# Varying an antibody Fv against the toxin RelE

The site on the addiction module toxin RelE posed a problem of mixed chemistry. Along a mostly helical stretch, lysine and arginine lay beside glutamate and aspartate, with hydrophobic side chains close by. A binder had to accommodate both kinds of charge and a nonpolar surface within a small area.

Target sequence: MYEIIFDEKAIDFLNKLCKSRRERIFDKIIITKEDPFHFFERLKGREDYKLRIGEYRVIADIEKKSKKIKVTIIGHRKNIYKKI

Starting Fv: VH: QVQLVESGGGVVRPGRSLRLSCAASGFTFSNYGMNWVRQAPGKGLEWVAYIYTGSYFIYYRDSVKGRFTISRDDSKNTLYLQMNSLRTEDTAVYYCARDARDAGVPNDDQEGIGVWGLGTTVTVSS VL: DIVMTQSPLSLSVTPGEPASISCRSSQSIEDSYGNIYLDWYLQKPGHSPQLLIYLASNRASGVPDRFSGSGSGTEYTLKISRVEAEDVGVYYCMQNYADHYTFGQGTKLEIK

Modelled complex:
């Protein structure tokens, strides 16, 4: 089972959402820790990964050896690629 | 059967501390956001604090921020409220309250505060 | 904080007659998908509060269908189609859109 670590910027984005949206997105991220490669897709030409949750995208570094998912950015699909 | 049982209330002087506990049973405690809600004698309901699953999100009403600390121990199915620097205006019945939504069910459409304890009384008087 | 204002603050109803309670929010509690984060609670005399309605119009489990909620914009209504003796108590609206939840001041319902 992978450990999930949230970067401060990812938490800051979640905290801008209303309570219900924040929690429901968060839950969908937490589910991935059992098998992250089932949910995350590798970004083309990059070493990091993306998860799609409705209109939102989650960017993470996934380390197989240490079993860590580091969520670096969360954002709306329209804006996410400006931030990476 | 789903149950929430509060304890730790009492009579204290201003400036003292109390720790409230809420024992949960009959459900998967770790799957639910938890609340403290209070009610002063003869008054309405007032939300105090909230803690989400895994303690990932924690919020307080402004009048208690910095004085009260909400916490949970999922291994003991217990919610806590540490109340420091108590004031007379903190006098109330304190309810432990569970969110309706089960975070272990990804498509659970429920919202709101679905389960309430019986409350424990805190009296702060000089 | 979002202020929730109820009216009336008290009402007396003849058994079998309808009752209506209003709640107004000081700002929008609606998300971009149209969900309205407004709950209604009942506190019967000597009891803990209980959830009646969530998301403005959804009845909680076990709540009789004589209770209904509606609303739009910043105005919301709880209706009881036929008041029964067991419906006596104080009714609260609450918003859980924001991180800091806020209740209305309560509406006491009594039987004439």

HC and LC mark residues of the antibody's heavy and light chains, numbered sequentially along each chain rather than by an antibody scheme. Residues without either mark belong to RelE. All structures and binding effects here came from computation, not experiment. Each trial was compared with the working design, the best variant up to that point, and changes were carried forward only where stated.

## Trial 1: Glycine in place of LC Asn96

LC Asn96, in CDR-L3, only grazed RelE's Lys19 before its side chain was removed. The predicted effect was strongly negative, and the complex could not be modelled with confidence. So faint a contact did not explain the result, although glycine may have loosened the loop in this particular sequence context.

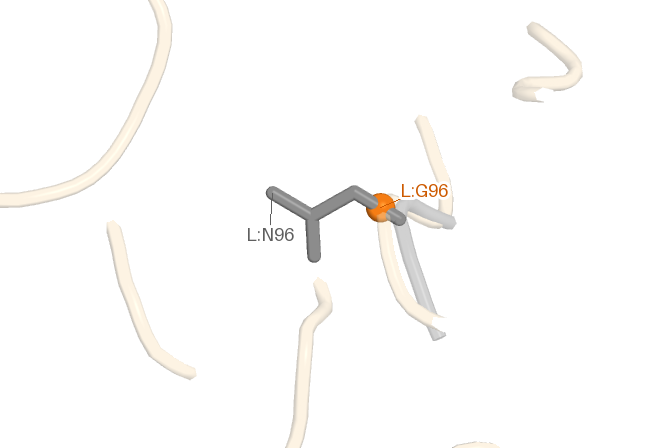
Glycine (orange) in place of LC Asn96 (gray), overlaid on the working design's pose, with no RelE residue (blue in the close-ups) near enough to be drawn. Throughout, dashed lines are the polar contacts of just the one model drawn; the text counts only contacts that most of the models share.

## Trial 2: Arginine in place of HC Tyr56, glutamate in place of LC Tyr33

HC Tyr56, in CDR-H2, rested against Phe26. LC Tyr33, in CDR-L1, lay against Arg21 and Glu55 and hydrogen-bonded to the latter. The variant ranked about level with the working design and was not kept.

HC Arg56 touched Phe6 as well as Phe26, while LC Glu33 traded the tyrosine's contacts for a salt bridge to Arg21. Both changes may have been neutral, or one may have offset the other.

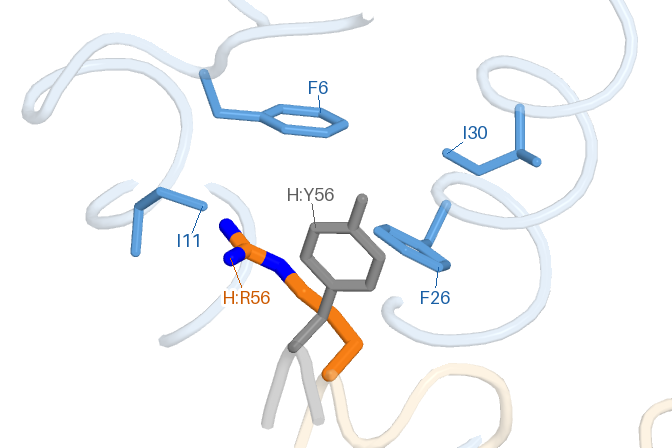
Arginine in place of HC Tyr56, with RelE's Phe6, Ile11, Phe26 and Ile30.

## Trial 3: Threonine in place of HC Tyr56, glutamate in place of HC Pro106

This trial replaced the HC Tyr56 ring beside Phe26, along with a CDR-H3 proline that had no lasting contact with RelE. It scored far below the working design and gave no reliable binding geometry. Losing proline's rigidity could have disturbed CDR-H3, or the branched threonine could have suited CDR-H2 poorly, but the effects could not be separated.

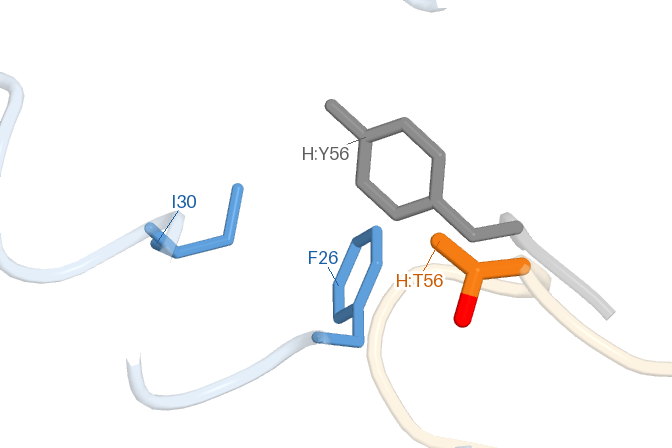
Threonine in place of HC Tyr56, near RelE's Phe26 and Ile30.

## Trial 4: Arginine in place of HC Phe57

HC Phe57, in CDR-H2, packed against Arg22 and Phe26. With arginine there, the Fv came out far behind in the prediction, and its placement was uncertain. An aromatic ring can lie against both another ring and an arginine side chain. The change probably sacrificed that fit and also brought a positive charge close to Arg22.

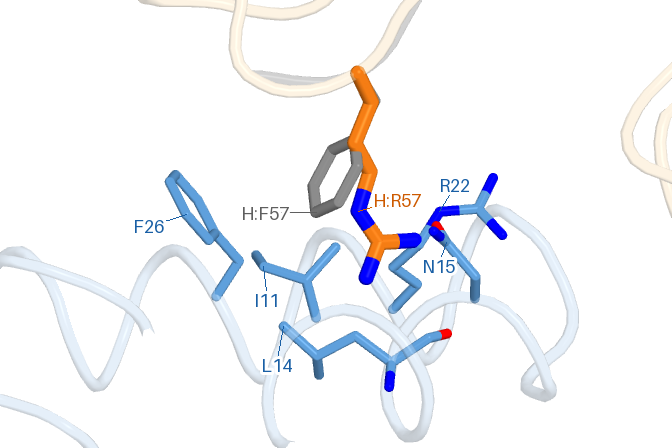
Arginine in place of HC Phe57, overlaid on the working design's pose near RelE's Asn15, Arg22 and Phe26.

## Trial 5: Methionine in place of HC Tyr52

HC Tyr52, also in CDR-H2, leaned on Glu23 and Phe26 and hydrogen-bonded to Asp27. The methionine variant ranked much lower, with no dependable model of the complex. Methionine is hydrophobic but flexible, and it probably could not stand in for a flat ring tipped with a hydroxyl.

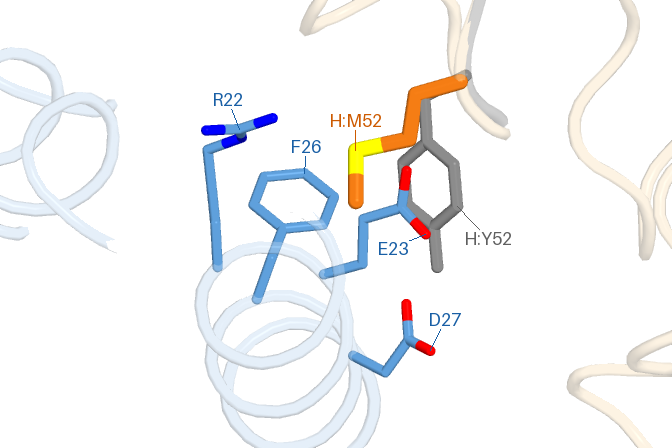
Methionine in place of HC Tyr52, overlaid on the working design's pose with RelE's Arg22, Glu23, Phe26 and Asp27.

## Trial 6: Phenylalanine in place of HC Tyr50, valine in place of HC Tyr52

In CDR-H2, HC Tyr50 lay along Lys19 and hydrogen-bonded to Glu23, much as HC Tyr52 did to Asp27. Changing both had a large negative predicted effect and left the binding mode unresolved. Neither new side chain could donate a hydrogen bond to those acids, a plausible cause, though neither change could be blamed alone.

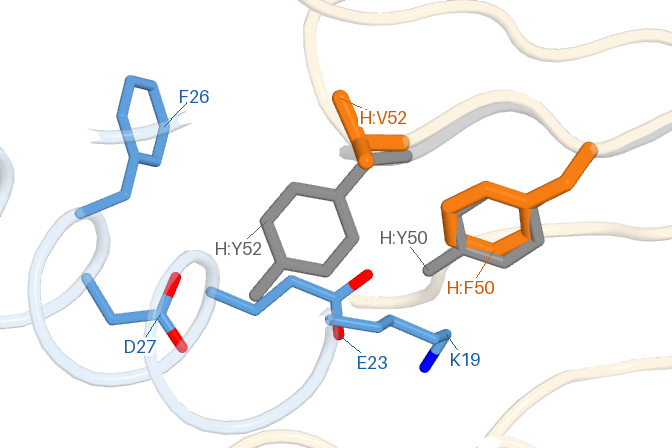
Phenylalanine in place of HC Tyr50 and valine in place of HC Tyr52, overlaid on the working design's pose with RelE's Lys19, Glu23, Phe26 and Asp27.

## Trial 7: Leucine in place of HC Arg101

HC Arg101, in CDR-H3, formed salt bridges with Glu23 and Asp27 and lay against Arg24 despite their like charges. Leucine scored far below arginine, and no trustworthy pose emerged. A wholly nonpolar side chain was probably a poor neighbour for charged groups that need water or polar partners.

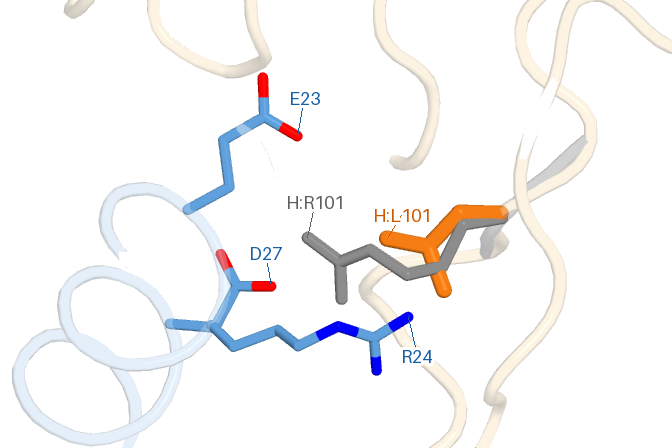
Leucine in place of HC Arg101, overlaid on the working design's pose beside RelE's Glu23, Arg24 and Asp27.

## Trial 8: Phenylalanine in place of HC Tyr52, aspartate in place of HC Arg101

Both original residues engaged Asp27, the tyrosine through a hydrogen bond and the arginine through a salt bridge. The pair of changes ranked far lower and could not be placed confidently on RelE. Aspartate may have been repelled by Glu23 and Asp27, and the missing tyrosine hydroxyl may also have mattered.

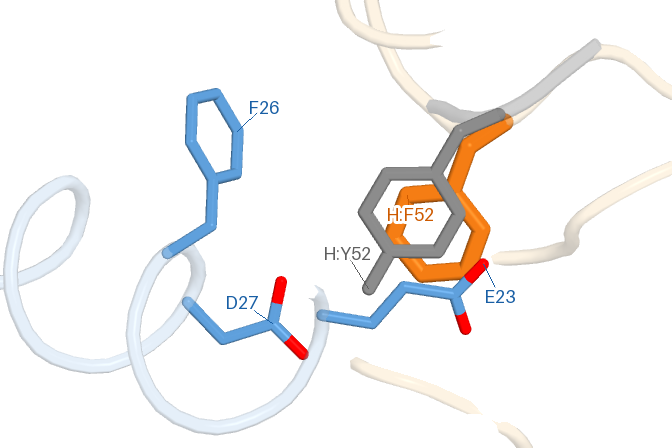
Phenylalanine in place of HC Tyr52, overlaid on the working design's pose with RelE's Glu23, Phe26 and Asp27.

## Trial 9: Tryptophan in place of LC Asn96

Here the largest side chain replaced the asparagine that brushed Lys19. The variant came out far behind in the prediction, without a convincing bound structure. Crowding around CDR-L3 was a possible reason, but the contacts offered no direct explanation.

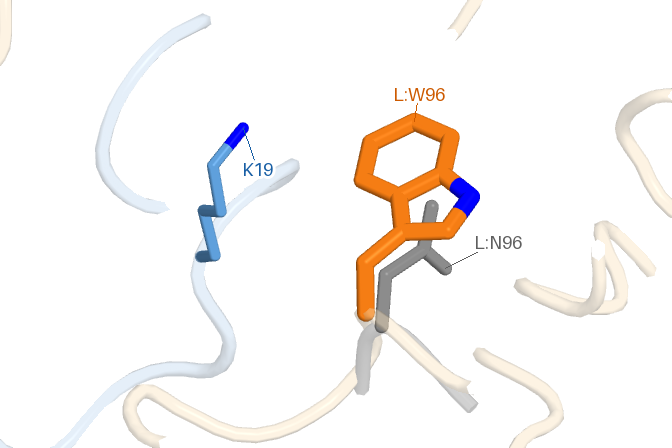
Tryptophan in place of LC Asn96, near RelE's Lys19.

## Trial 10: Histidine in place of HC Arg101

Histidine replaced the arginine that bridged Glu23 and Asp27 and lay against Arg24. The predicted effect was roughly neutral, so arginine stayed.

HC His101 lacked the salt bridges but packed against Arg24 and hydrogen-bonded to it, while the backbone hydrogen bond between HC Asp108 and Arg24 disappeared. Being polar yet mostly uncharged, histidine may have made up for these losses by bonding to Arg24 without repelling it.

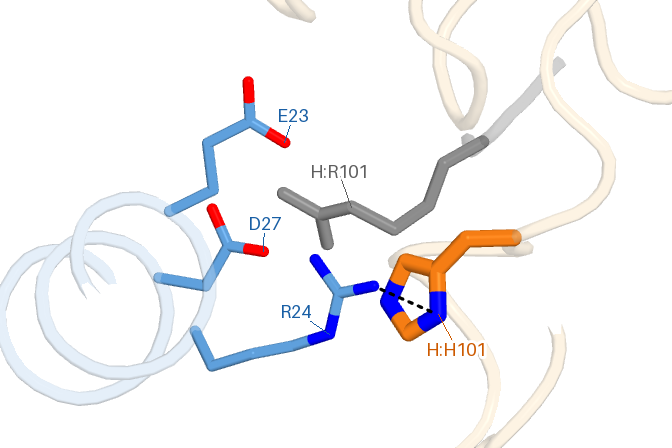
Histidine in place of HC Arg101, with RelE's Glu23, Arg24 and Asp27.

## Trial 11: Asparagine in place of HC Tyr52

A short amide replaced the tyrosine that spanned Glu23, Phe26 and Asp27. This variant scored far below the working design, and its contacts could not be assigned reliably. Asparagine can donate hydrogen bonds, but it probably lacked tyrosine's reach and packing surface.

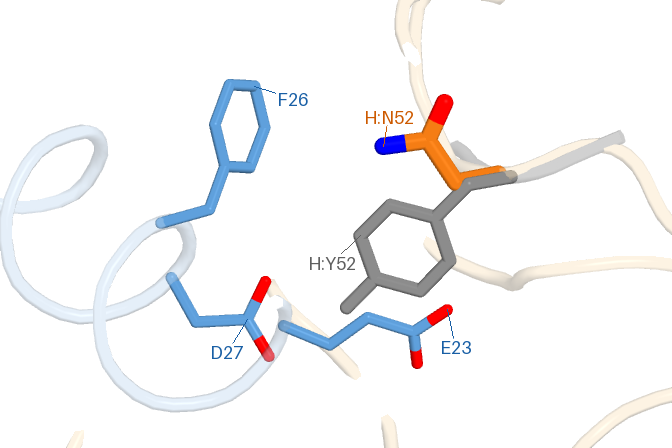
Asparagine in place of HC Tyr52, with RelE's Glu23, Phe26 and Asp27.

## Trial 12: Aspartate in place of HC Phe57

The ring lying against Arg22 and Phe26 gave way to a small acid. The predicted effect was strongly negative, with no well-defined complex. Aspartate could in principle have paired with Arg22, yet both charges had now fared badly here, suggesting that the position depended on nonpolar packing.

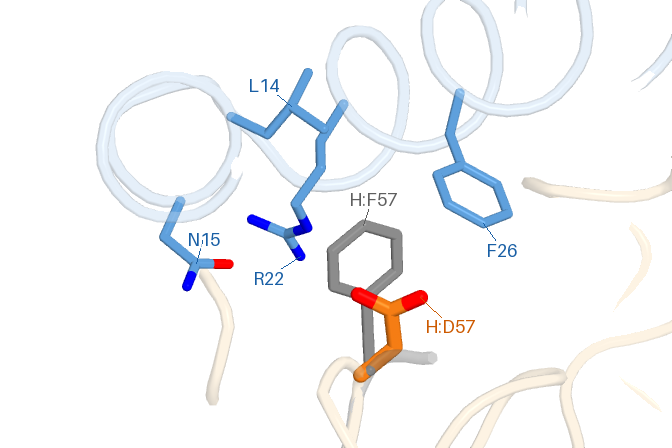
Aspartate in place of HC Phe57, overlaid on the working design's pose with RelE's Leu14, Asn15, Arg22 and Phe26.

## Trial 13: Alanine in place of HC Tyr56

This change trimmed the tyrosine resting on Phe26 to a methyl group. The variant ranked higher and became the working design.

HC Ala56 still touched Phe26, and HC Tyr52 gained packing against Asp27. The large ring was apparently unnecessary, and removing it may have let CDR-H2 settle more closely against the helix.

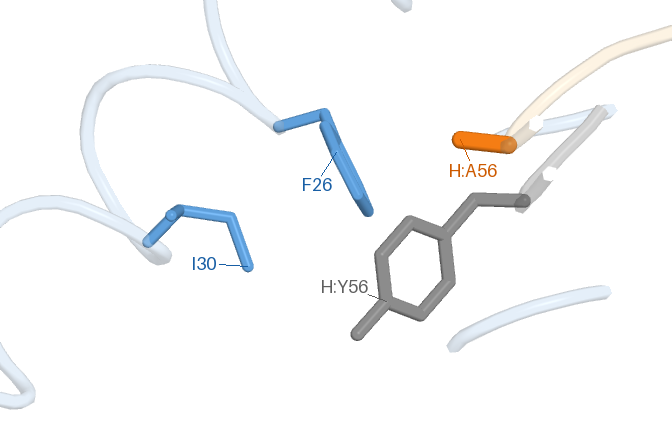
Alanine in place of HC Tyr56, near RelE's Phe26 and Ile30.

## Trial 14: Threonine in place of LC Ser32, histidine in place of LC Tyr97

LC Ser32, in CDR-L1, had no consistent contact with RelE. LC Tyr97, in CDR-L3, packed against Cys18 and shared a backbone-to-backbone hydrogen bond with Lys19. Together the changes came out far behind in the prediction.

LC Thr32 found no steady partner, and LC His97 only skimmed Cys18 and Lys19. The Fv shifted, and the backbone hydrogen bond between HC Gln110 and Arg24 was lost. The tyrosine may have helped orient the whole antibody, although its change was not tested alone.

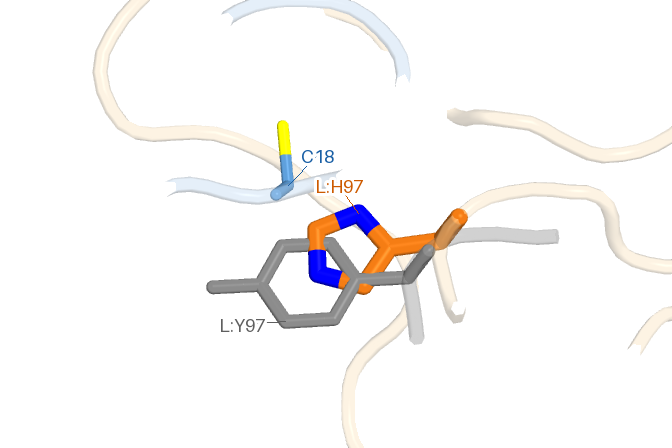
Histidine in place of LC Tyr97, beside RelE's Cys18.

## Trial 15: Leucine in place of HC Gly54

HC Gly54, in CDR-H2, had no side chain and no persistent contact with the target. Leucine scored above glycine and was carried forward alongside HC Ala56.

The new side chain reached Phe26 and Ile30, which lay one helical turn apart. Covering this hydrophobic patch was the likely source of the gain.

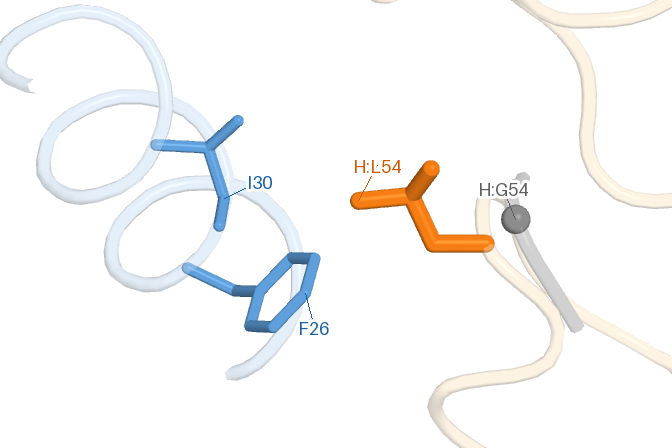
Leucine in place of HC Gly54, with RelE's Phe26 and Ile30.

## Trial 16: Glycine in place of LC Asn96, serine in place of LC Tyr101

Both CDR-L3 residues sat near Lys19: LC Asn96 grazed it, while LC Tyr101 packed against it and by this stage also hydrogen-bonded to it. The predicted effect was positive, and both changes entered the working design.

LC Gly96 remained in marginal contact, LC Ser101 had no stable target partner, and HC Asp99 lost its salt bridge to Lys19. These losses did not explain the gain. Because the same glycine had ranked far lower alone in trial 1, its effect probably depended on the serine, the intervening HC changes, or both.

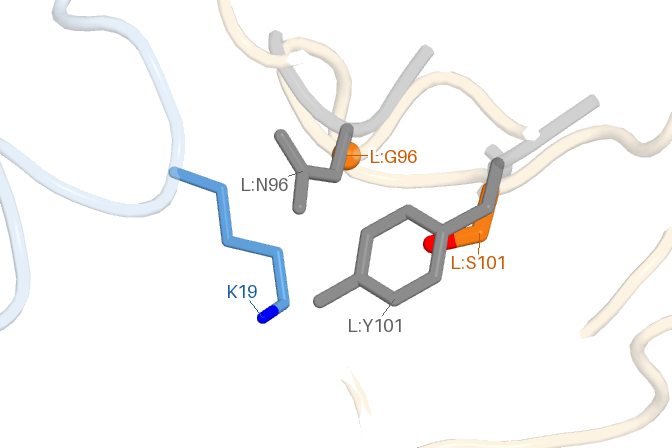
Glycine in place of LC Asn96 and serine in place of LC Tyr101, with RelE's Lys19.

## Trial 17: Arginine in place of LC Tyr37

LC Tyr37, in CDR-L1, covered Cys18 and Ser20. The arginine variant ranked lower and was set aside.

LC Arg37 scarcely reached Ser20, and other contacts rearranged. Ser20 gained a hydrogen bond with LC Asp31 and packing from LC Tyr33, but lost its hydrogen bond with HC Glu111. Arg21 gained a backbone hydrogen bond with LC Ser32 but lost its salt bridge to LC Asp31, and HC Gln110 lost its backbone hydrogen bond with Arg24. The new contacts apparently did not repay the lost bonds and ring packing.

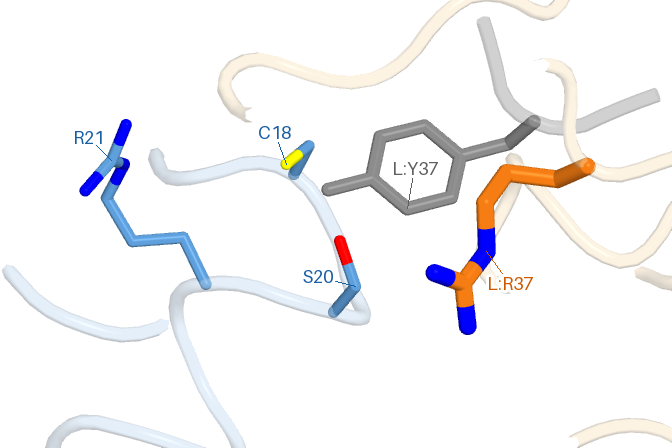
Arginine in place of LC Tyr37, with RelE's Cys18, Ser20 and Arg21.

## The resulting design

The best design overall came from trial 16: VH: QVQLVESGGGVVRPGRSLRLSCAASGFTFSNYGMNWVRQAPGKGLEWVAYIYTLSAFIYYRDSVKGRFTISRDDSKNTLYLQMNSLRTEDTAVYYCARDARDAGVPNDDQEGIGVWGLGTTVTVSS VL: DIVMTQSPLSLSVTPGEPASISCRSSQSIEDSYGNIYLDWYLQKPGHSPQLLIYLASNRASGVPDRFSGSGSGTEYTLKISRVEAEDVGVYYCMQGYADHSTFGQGTKLEIK

It carried leucine in place of HC Gly54, alanine in place of HC Tyr56, glycine in place of LC Asn96 and serine in place of LC Tyr101. It ranked far higher than the starting Fv, and its interface was predicted with confidence.

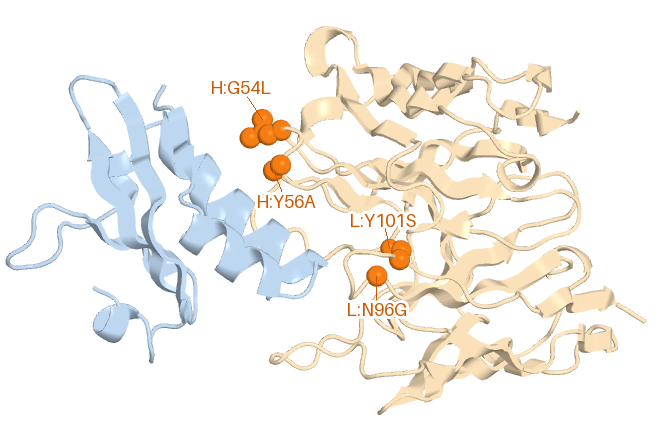
The final complex, with RelE in pale blue, the Fv in pale orange and the side chains that differ from the start as orange spheres.

## What the predictions favored against RelE

Around RelE's Phe26 and Ile30, the predictions favored a fitted hydrophobic surface on CDR-H2: aromatic HC Tyr52 and HC Phe57, aliphatic HC Leu54 and small HC Ala56. Every variant that replaced HC Tyr52, or put a charge at HC position 57, fell far behind.

Among Glu23, Arg24 and Asp27, they favored polar partners. HC Tyr50 and HC Tyr52 supplied hydrogen bonds to the acids, and HC position 101 accepted arginine or histidine. Leucine there ranked far lower, as did a pair of changes that included aspartate. HC Glu111, LC Asp31 and LC Asp99 formed modelled salt bridges with Arg24, Arg21 and Arg22 respectively, though no trial tested them.

Near Cys18, Lys19 and Ser20, the predictions favored keeping the rings of LC Tyr37 and LC Tyr97 and avoiding tryptophan at LC position 96. Small residues at LC positions 96 and 101 came out ahead as a pair on the altered heavy chain, and the predictions supported them only in that combination.